The starting design was a 120-residue nanobody set against the N-terminal domain of a bacterial NifU-type protein, from the NIF system of iron-sulfur cluster assembly. Its CDR2 loop lay across a largely helical surface, while CDR3 reached over the neighboring loops.

Target sequence: MSETELLVKEYSKNPLCNYEMQNPDVTRHEGNFICGDDVTVYLKIQEGKIAEFSYDGNPSTVSLAAASFLSEFLIGTSLDEVLSWNYETFVEKGFEVSPRRRRAAVIALLGVRNAIHAYRNDGIEEDFDDLID

Starting nanobody: QVQLQESGGGLVQAGGSLRLSCAASGSTLSNYSMGWYRQAPGKEREQVAGITVYGTTIYADSVKGRFTISRDNDTVYLQMNSLKPEDTAVYYCAARLIPRGPSDEYGDYWGQGTQVTVSS

Predicted complex (target, then binder):
């Protein structure tokens, strides 16, 4: 079993932050909908930083593990820094998946980035191509 | 509520080694992301090492290859090798509770700090 397969197993078996948030500042539903792989992300934002994060939905195992993994790094991070994160950010932190699973790996991050855009009302809406390659 | 107690700091000559320990009480660490931070006089507190809930380690560039973070049941360690005078700082252990459900709350918990002084 590869190191990434072990990470996916650990983060998906007992996932972090996997619940509906009460009174979020912003929510965003994202997914690879043809595959039925989606999450809703919930954020609270304070002083230009992520104060709280959670997610729920119908994620695949990779999407669930990636959202759970993302949970460990989001709290306390500035919105501008989070908007700089992409798939390579996950690779640098040790979460690398096969090319076929890369969209799954960034569903939650795409949701968070688009939630930040909605929160700022900046008119930006991103897709998977903005986070991969 | 978790309580953290650092130990192992002290005075050491450049090139030497120290091992810091951070004992946790009041809760298990299974839901905690752990880290070591340092603050030198006149500088902002910075993270030098972290270990995630499921064991992924992270290091500041300035300490890569010299410092190693590890954990067991209720203790987090920082092995510091090849110490330099610029490593002189107060070192803090920190724990962040990562929630698993809506009744869990995020929480950041800090130790009191332990002084590390590296003489040239």

Residues are numbered sequentially along each chain, not by an antibody scheme. In CDR2, binder T52, V53, Y54 and I58 covered a patch around target Y11, L16, E72 and F73. In CDR3, binder R96, P99 and R100 hydrogen-bonded to the target backbone at I75, C17 and N14, respectively. All structures and binding effects described here were computed, and none was measured.

## Step 1: S33E/V53D/I98L/R100G

Binder V53, I98 and R100 all rested against target L16. V53 also engaged target E72, which binder S33 only grazed. The combined mutations were strongly disfavored by the calculation and were dropped.

No reliable pose emerged, so the cause was uncertain. Placing acidic side chains near target E72 may have created repulsion.

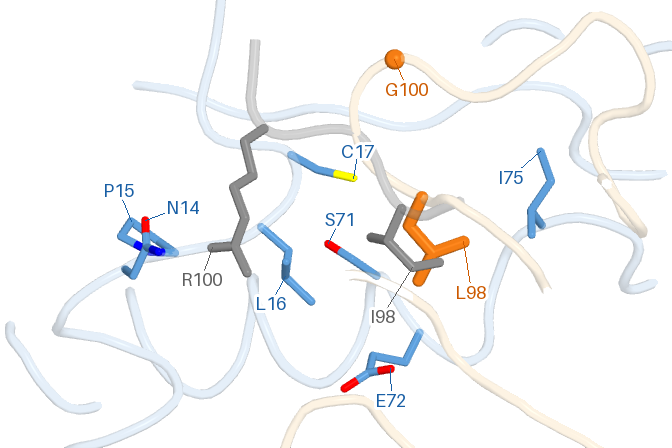
R100G and I98L are overlaid on the earlier pose near target N14, L16 and S71, with old side chains gray, new ones orange and target residues blue. Each close-up shows one of several predicted models, with close polar atoms joined by dashes; the discussion ignores those that don't recur across predictions.

## Step 2: T56V/Y106F

Binder T56 lightly brushed target L7, Y11, F69 and K93. Binder Y106 lay against target E52 and I75 and hydrogen-bonded to the backbone of target F53. Predicted affinity rose, and this variant became the working design.

V56 settled against target L7 and F69, while F106 kept only the I75 contact. Exchanging the threonine hydroxyl for a methyl probably suited the nonpolar patch, although neither mutation was tested alone.

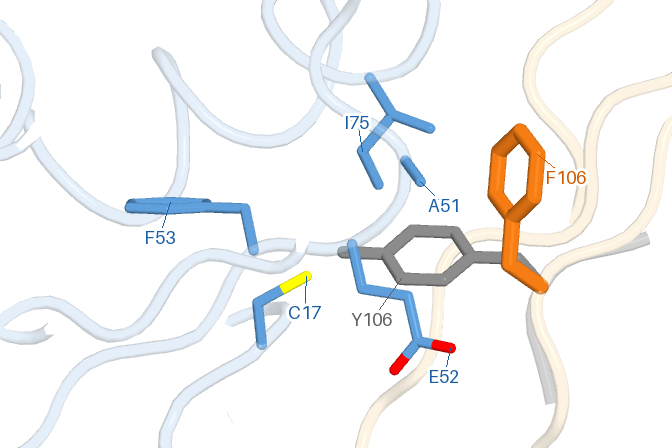
Y106F is shown beside target E52, F53 and I75.

## Step 3: V53T/G101S/D104E

Binder V53 touched target L16 and E72, with its backbone hydrogen-bonded to the latter. Binder G101 skimmed target Y19, and D104 had no lasting contact. The variant was a better predicted binder, and all three mutations were carried forward.

T53 preserved the L16 contact and the backbone bond while adding a side-chain hydrogen bond to E72. Elsewhere, binder I98 reached target S71, and R100 lost its bond to target N14. Threonine plausibly helped by offering a methyl to leucine and a hydroxyl to glutamate.

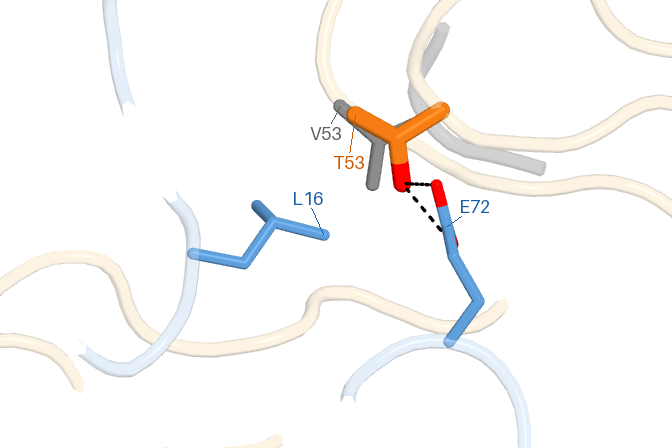
V53T is shown with target L16 and E72.

## Step 4: L29I/R100S

Binder L29 made no consistent contact, whereas R100 leaned on target L16. Predicted affinity was essentially unchanged, and the working design stood.

I29 likewise found no partner, and S100 still met L16. The long, charged arginine side chain therefore seemed dispensable.

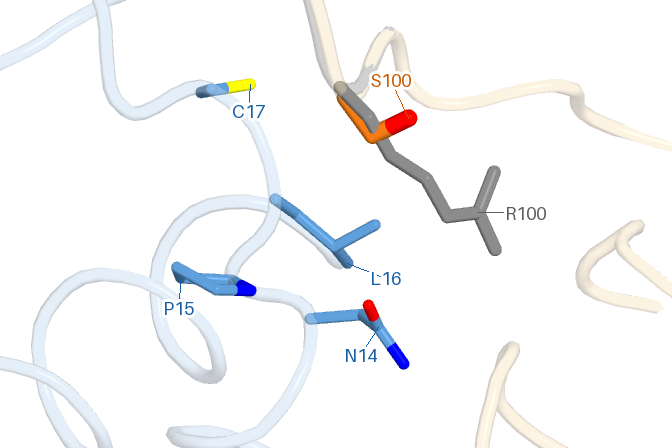
R100S is shown beside target residues N14 to C17.

## Step 5: T53S/R96Y/I98L/S101D

Binder T53 engaged target L16 and E72, R96 bonded to the target I75 backbone, I98 contacted target L16 and S71, and S101 grazed target Y19. A large predicted loss followed, and the set was discarded.

The variant could not be placed with confidence. Losing the threonine methyl or the arginine hydrogen bond might have mattered, as might the altered branching of I98L, a mutation shared with step 1.

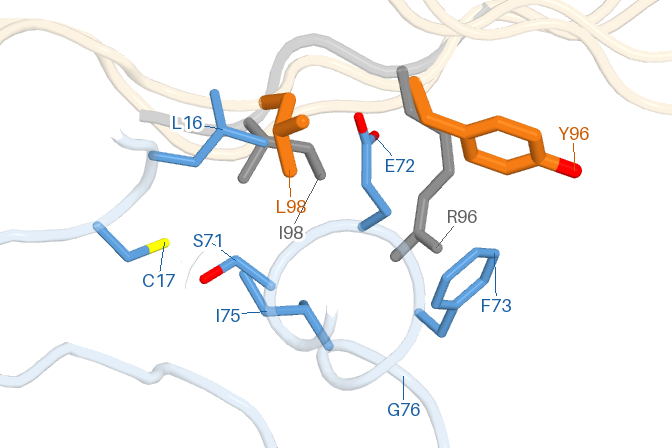
I98L and R96Y are overlaid on the earlier pose near target L16, S71 and I75.

## Step 6: Y54S/R100L

Binder Y54 spread across target E10, Y11 and L16 and hydrogen-bonded to the N14 backbone. Binder R100 also touched L16. This pair made a poorer predicted binder and was not kept.

S54 reached only Y11. L100 maintained contact with L16, but binder T53 shifted its packing from L16 to target E72. Serine was probably too small to cover the surface that the aromatic ring had occupied.

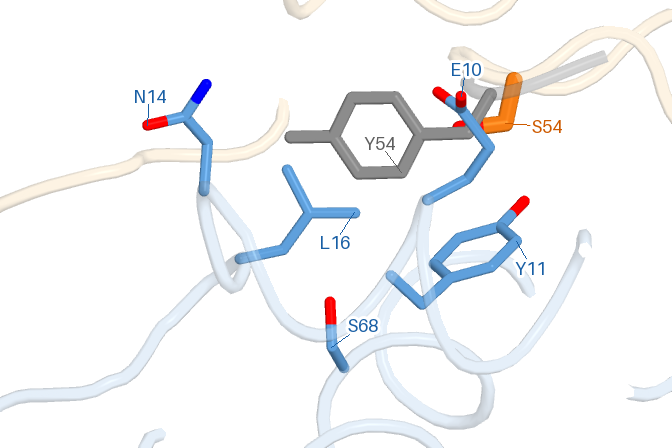
Y54S is shown among target E10, Y11, N14 and L16.

## Step 7: T53V/L97F/E105K/F106Y

The binder T53 hydroxyl bonded to target E72, and F106 rested on target I75. Binder L97 and E105 had no stable partners. Predicted affinity fell, leaving the working design in place.

V53 lost the side-chain bond to E72, and binder I98 left target S71. Binder Y106 and R100 regained their bonds to the target backbone at F53 and N14. The result was consistent with a useful hydroxyl at position 53, though the accompanying mutations could also have contributed.

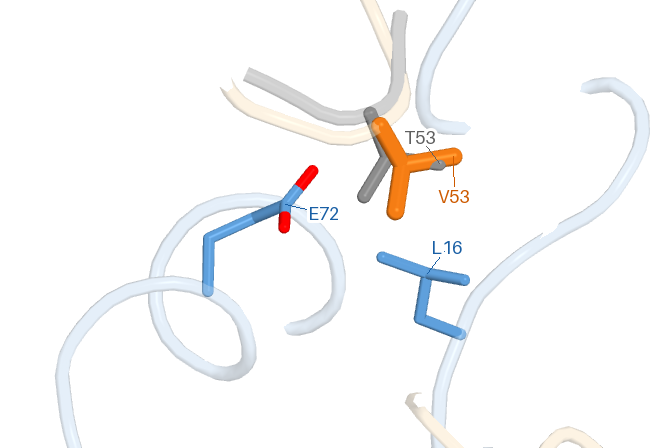
T53V is shown next to target L16 and E72.

## Step 8: V56L/R96A

Binder V56 sat against target F69, while R96 hydrogen-bonded to the backbone of target I75. The calculation heavily disfavored the pair, which was set aside.

There was no dependable pose to inspect. Alanine could not have supplied the arginine bond, and leucine may have crowded F69. As in step 5, replacing R96 coincided with a large predicted loss without being isolated as its cause.

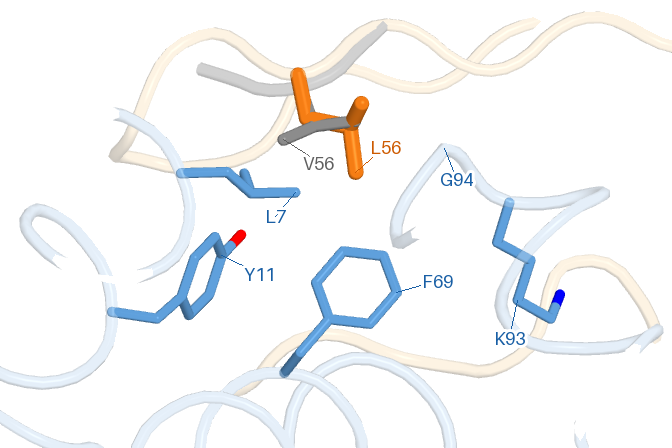
V56L is overlaid on the earlier pose near target L7, Y11 and F69.

## Step 9: I98V/P102L

Binder I98 contacted target L16 and S71, and P102 lay against target Y19. The outcome was neither a clear predicted gain nor a loss, so neither mutation was adopted.

V98 and L102 kept the same partners. Valine shares isoleucine's branching near the backbone, which may explain why the shorter side chain sufficed.

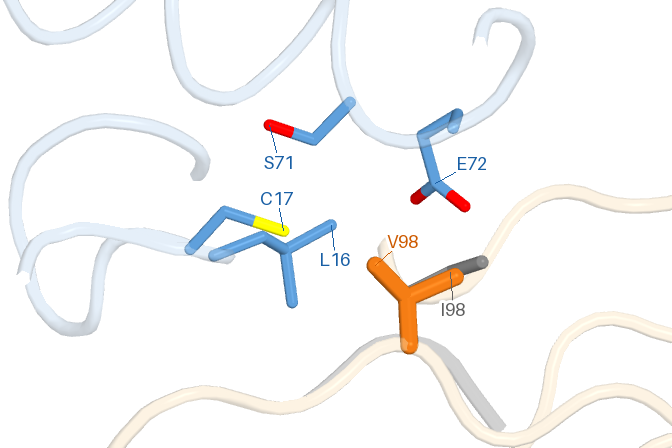
I98V is shown with target L16, C17, S71 and E72.

## Step 10: T52S/Y54M/P102V

Binder T52 hydrogen-bonded to target Y11 and nestled against E72 and F73. Binder Y54 engaged target E10, Y11, N14 and L16, while P102 met target Y19. Predicted affinity fell sharply, and the variant was dropped.

S52 kept the Y11 bond but lost F73, M54 lost N14 and L16, and V102 stayed on Y19. Binder T53 also lost its L16 contact and backbone bond to E72, and binder I58 left F73. New hydrogen bonds from binder S33 and R100 apparently could not offset this broad loosening of CDR2.

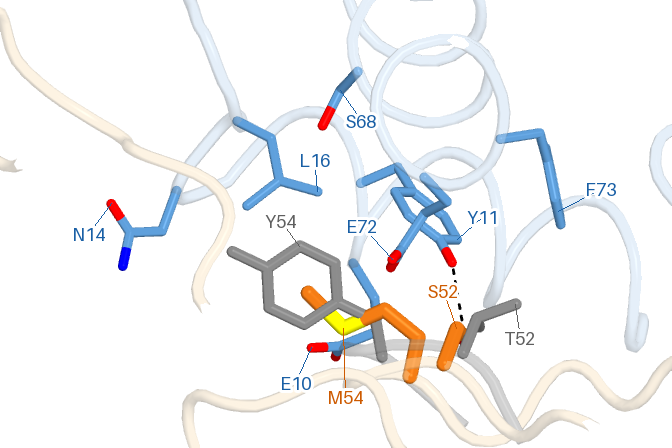
Y54M and T52S are shown near target Y11, N14, L16, E72 and F73.

## Step 11: T53K/V56P

Binder T53 bridged target L16 and E72, and V56 touched target F69. The resulting nanobody was a much poorer predicted binder and was not retained.

K53 kept only the backbone bond to E72, forming no salt bridge despite its positive charge. Binder Y54 also lost L16, although P56 contacted target L7 and F69 and binder S33 bonded to E72. Lysine may have fitted this compact site poorly, and proline may have strained the loop.

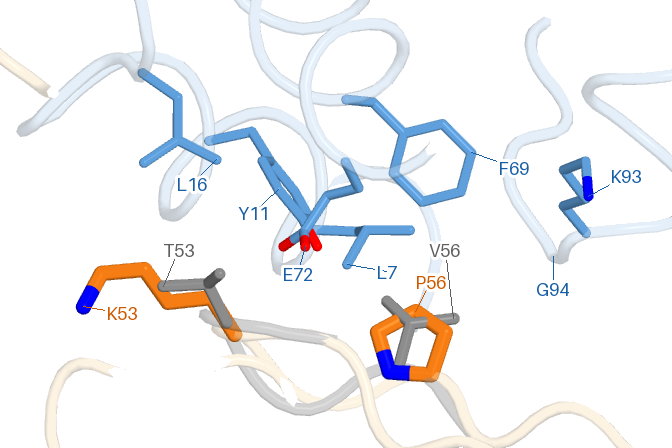
V56P and T53K are shown with target L7, L16, F69 and E72.

## Step 12: T28S/R100S

Binder T28 had no persistent contact, and R100 lay against target L16. Predicted binding stayed about level, and the working design was unchanged.

S28 remained unengaged, while S100 preserved the L16 contact. This echoed step 4, again suggesting that a small residue was adequate at position 100.

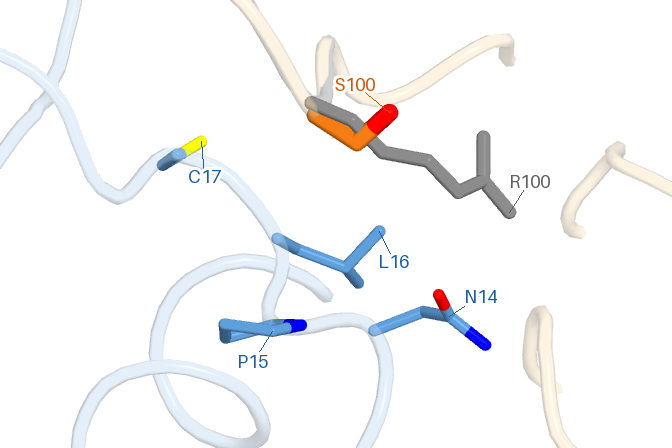
R100S is shown near target P15 and L16.

## Step 13: N31R/I58L/R100S/D108E

Binder I58 rested on target F73 and R100 on target L16. Binder N31 and D108 lacked regular partners. The combination was favored by the calculation and became the working design.

L58 now touched target K93 as well as F73. R31 grazed L16, S100 only brushed the target loop around it, and E108 stayed unengaged. Binder P99 lost its packing against target Y19. Since R100S had appeared neutral before, the broader contact of L58 was a plausible contributor, but its effect was not separated from the rest.

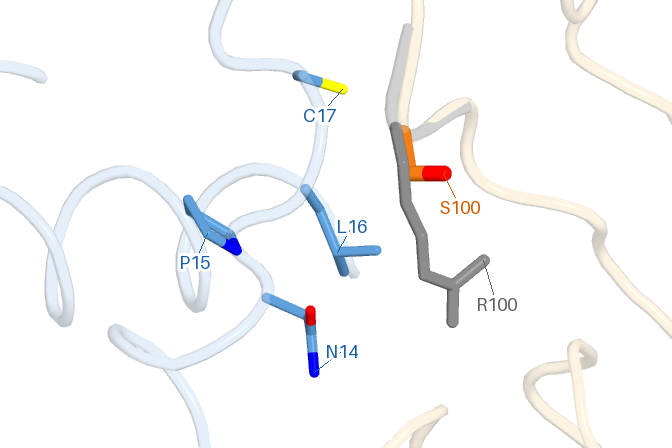
R100S is shown alongside target N14, P15, L16 and C17.

## Step 14: P99K/P102L

Binder P99 shared a backbone-to-backbone hydrogen bond with target C17, and P102 leaned on target Y19. Replacing both brought a large predicted loss, so the prolines stayed.

K99 kept the backbone bond, contacted Y19 and formed a salt bridge with target E52. L102 moved to target N14, while binder T53 and Y54 both lost target L16. Because P102L had been tolerated in step 9, removing P99, or both prolines together, may have altered the loop shape that positioned the wider interface.

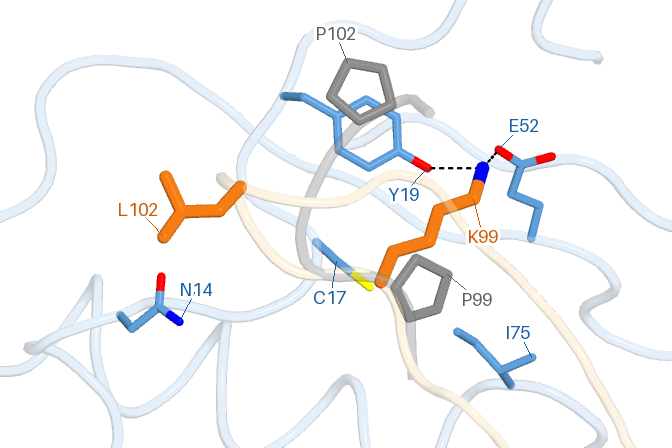
P99K and P102L are shown near target N14, C17, Y19 and E52.

## Step 15: R31G/S101N

Binder R31 and S101 made only glancing contacts with target L16 and Y19, respectively. Predicted affinity hardly moved, and the mutations were not adopted.

G31 had no regular contact, and N101 still skimmed Y19. Binder V56 gained target L7 as I98 lost a contact with target E72. Both mutated positions were probably too peripheral to matter much.

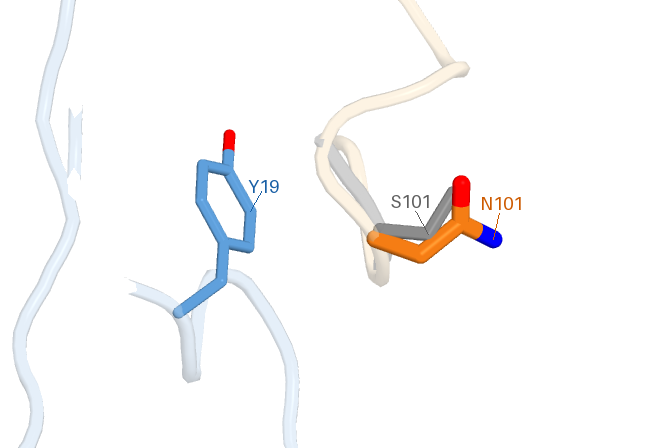
S101N is shown beside target Y19.

## Step 16: T52A/Y54W

Binder T52 bonded to target Y11 and touched E72 and F73, while Y54 covered target E10, Y11, N14 and L16. The pair was disfavored by the calculation and was left out.

A52 retained only E72. W54 kept the hydrogen bond to the N14 backbone and bonded to Y11 through its own backbone, but lost L16. Binder V56 gained target L7. The larger ring seemed to preserve much of tyrosine's role, so the missing threonine contacts may have accounted for part of the predicted loss.

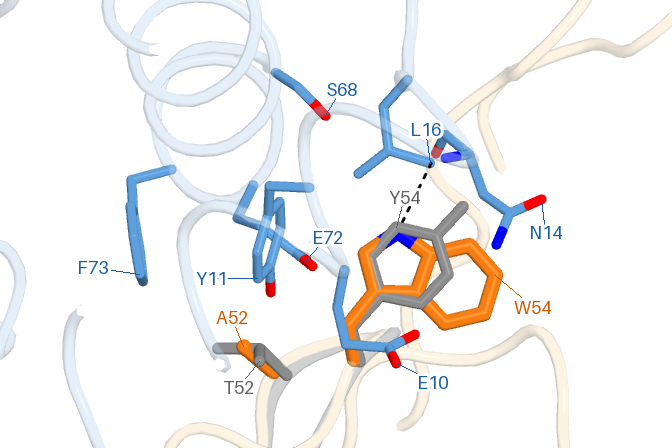
Y54W and T52A are shown among target Y11, N14, L16, E72 and F73.

## The final design and the target's preferences

The best design overall came from step 13 and carried N31R/V53T/T56V/I58L/R100S/G101S/D104E/Y106F/D108E. It was a far better predicted binder than the start, with a confidently modelled interface.

Final nanobody: QVQLQESGGGLVQAGGSLRLSCAASGSTLSRYSMGWYRQAPGKEREQVAGITTYGVTLYADSVKGRFTISRDNDTVYLQMNSLKPEDTAVYYCAARLIPSSPSEEFGEYWGQGTQVTVSS

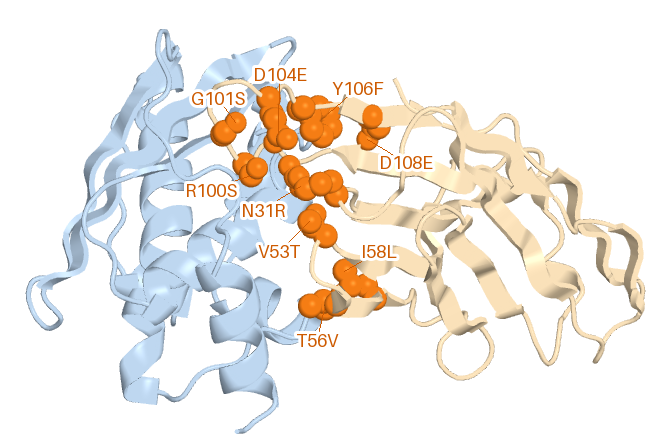
The final complex is shown with the target pale blue, the binder pale orange and side chains that differ from the start as orange spheres.

The predictions favored a closely fitted CDR2. Threonine at binder positions 52 and 53 combined compact packing with hydrogen bonds to target Y11 and E72, respectively. Tyrosine at 54 spanned target E10, Y11, N14 and L16. Moderately sized nonpolar residues, V56 and L58, covered target F69 and F73.

In CDR3, the predictions favored keeping R96 for its bond to the target I75 backbone, isoleucine or valine at 98 against target L16 and S71, and P99 beside target C17. Nonpolar residues at binder positions 102 and 106 met target Y19 and I75, while positions 100 and 101 were more permissive.

The combinations to avoid, by the same predictions, put a charge at binder position 53, trimmed T52, removed the ring at 54, or replaced R96 or P99. Because mutations always came in groups, these individual preferences remained inferences. New hydrogen bonds or a salt bridge brought no predicted gain when CDR2 packing against target L16 was lost.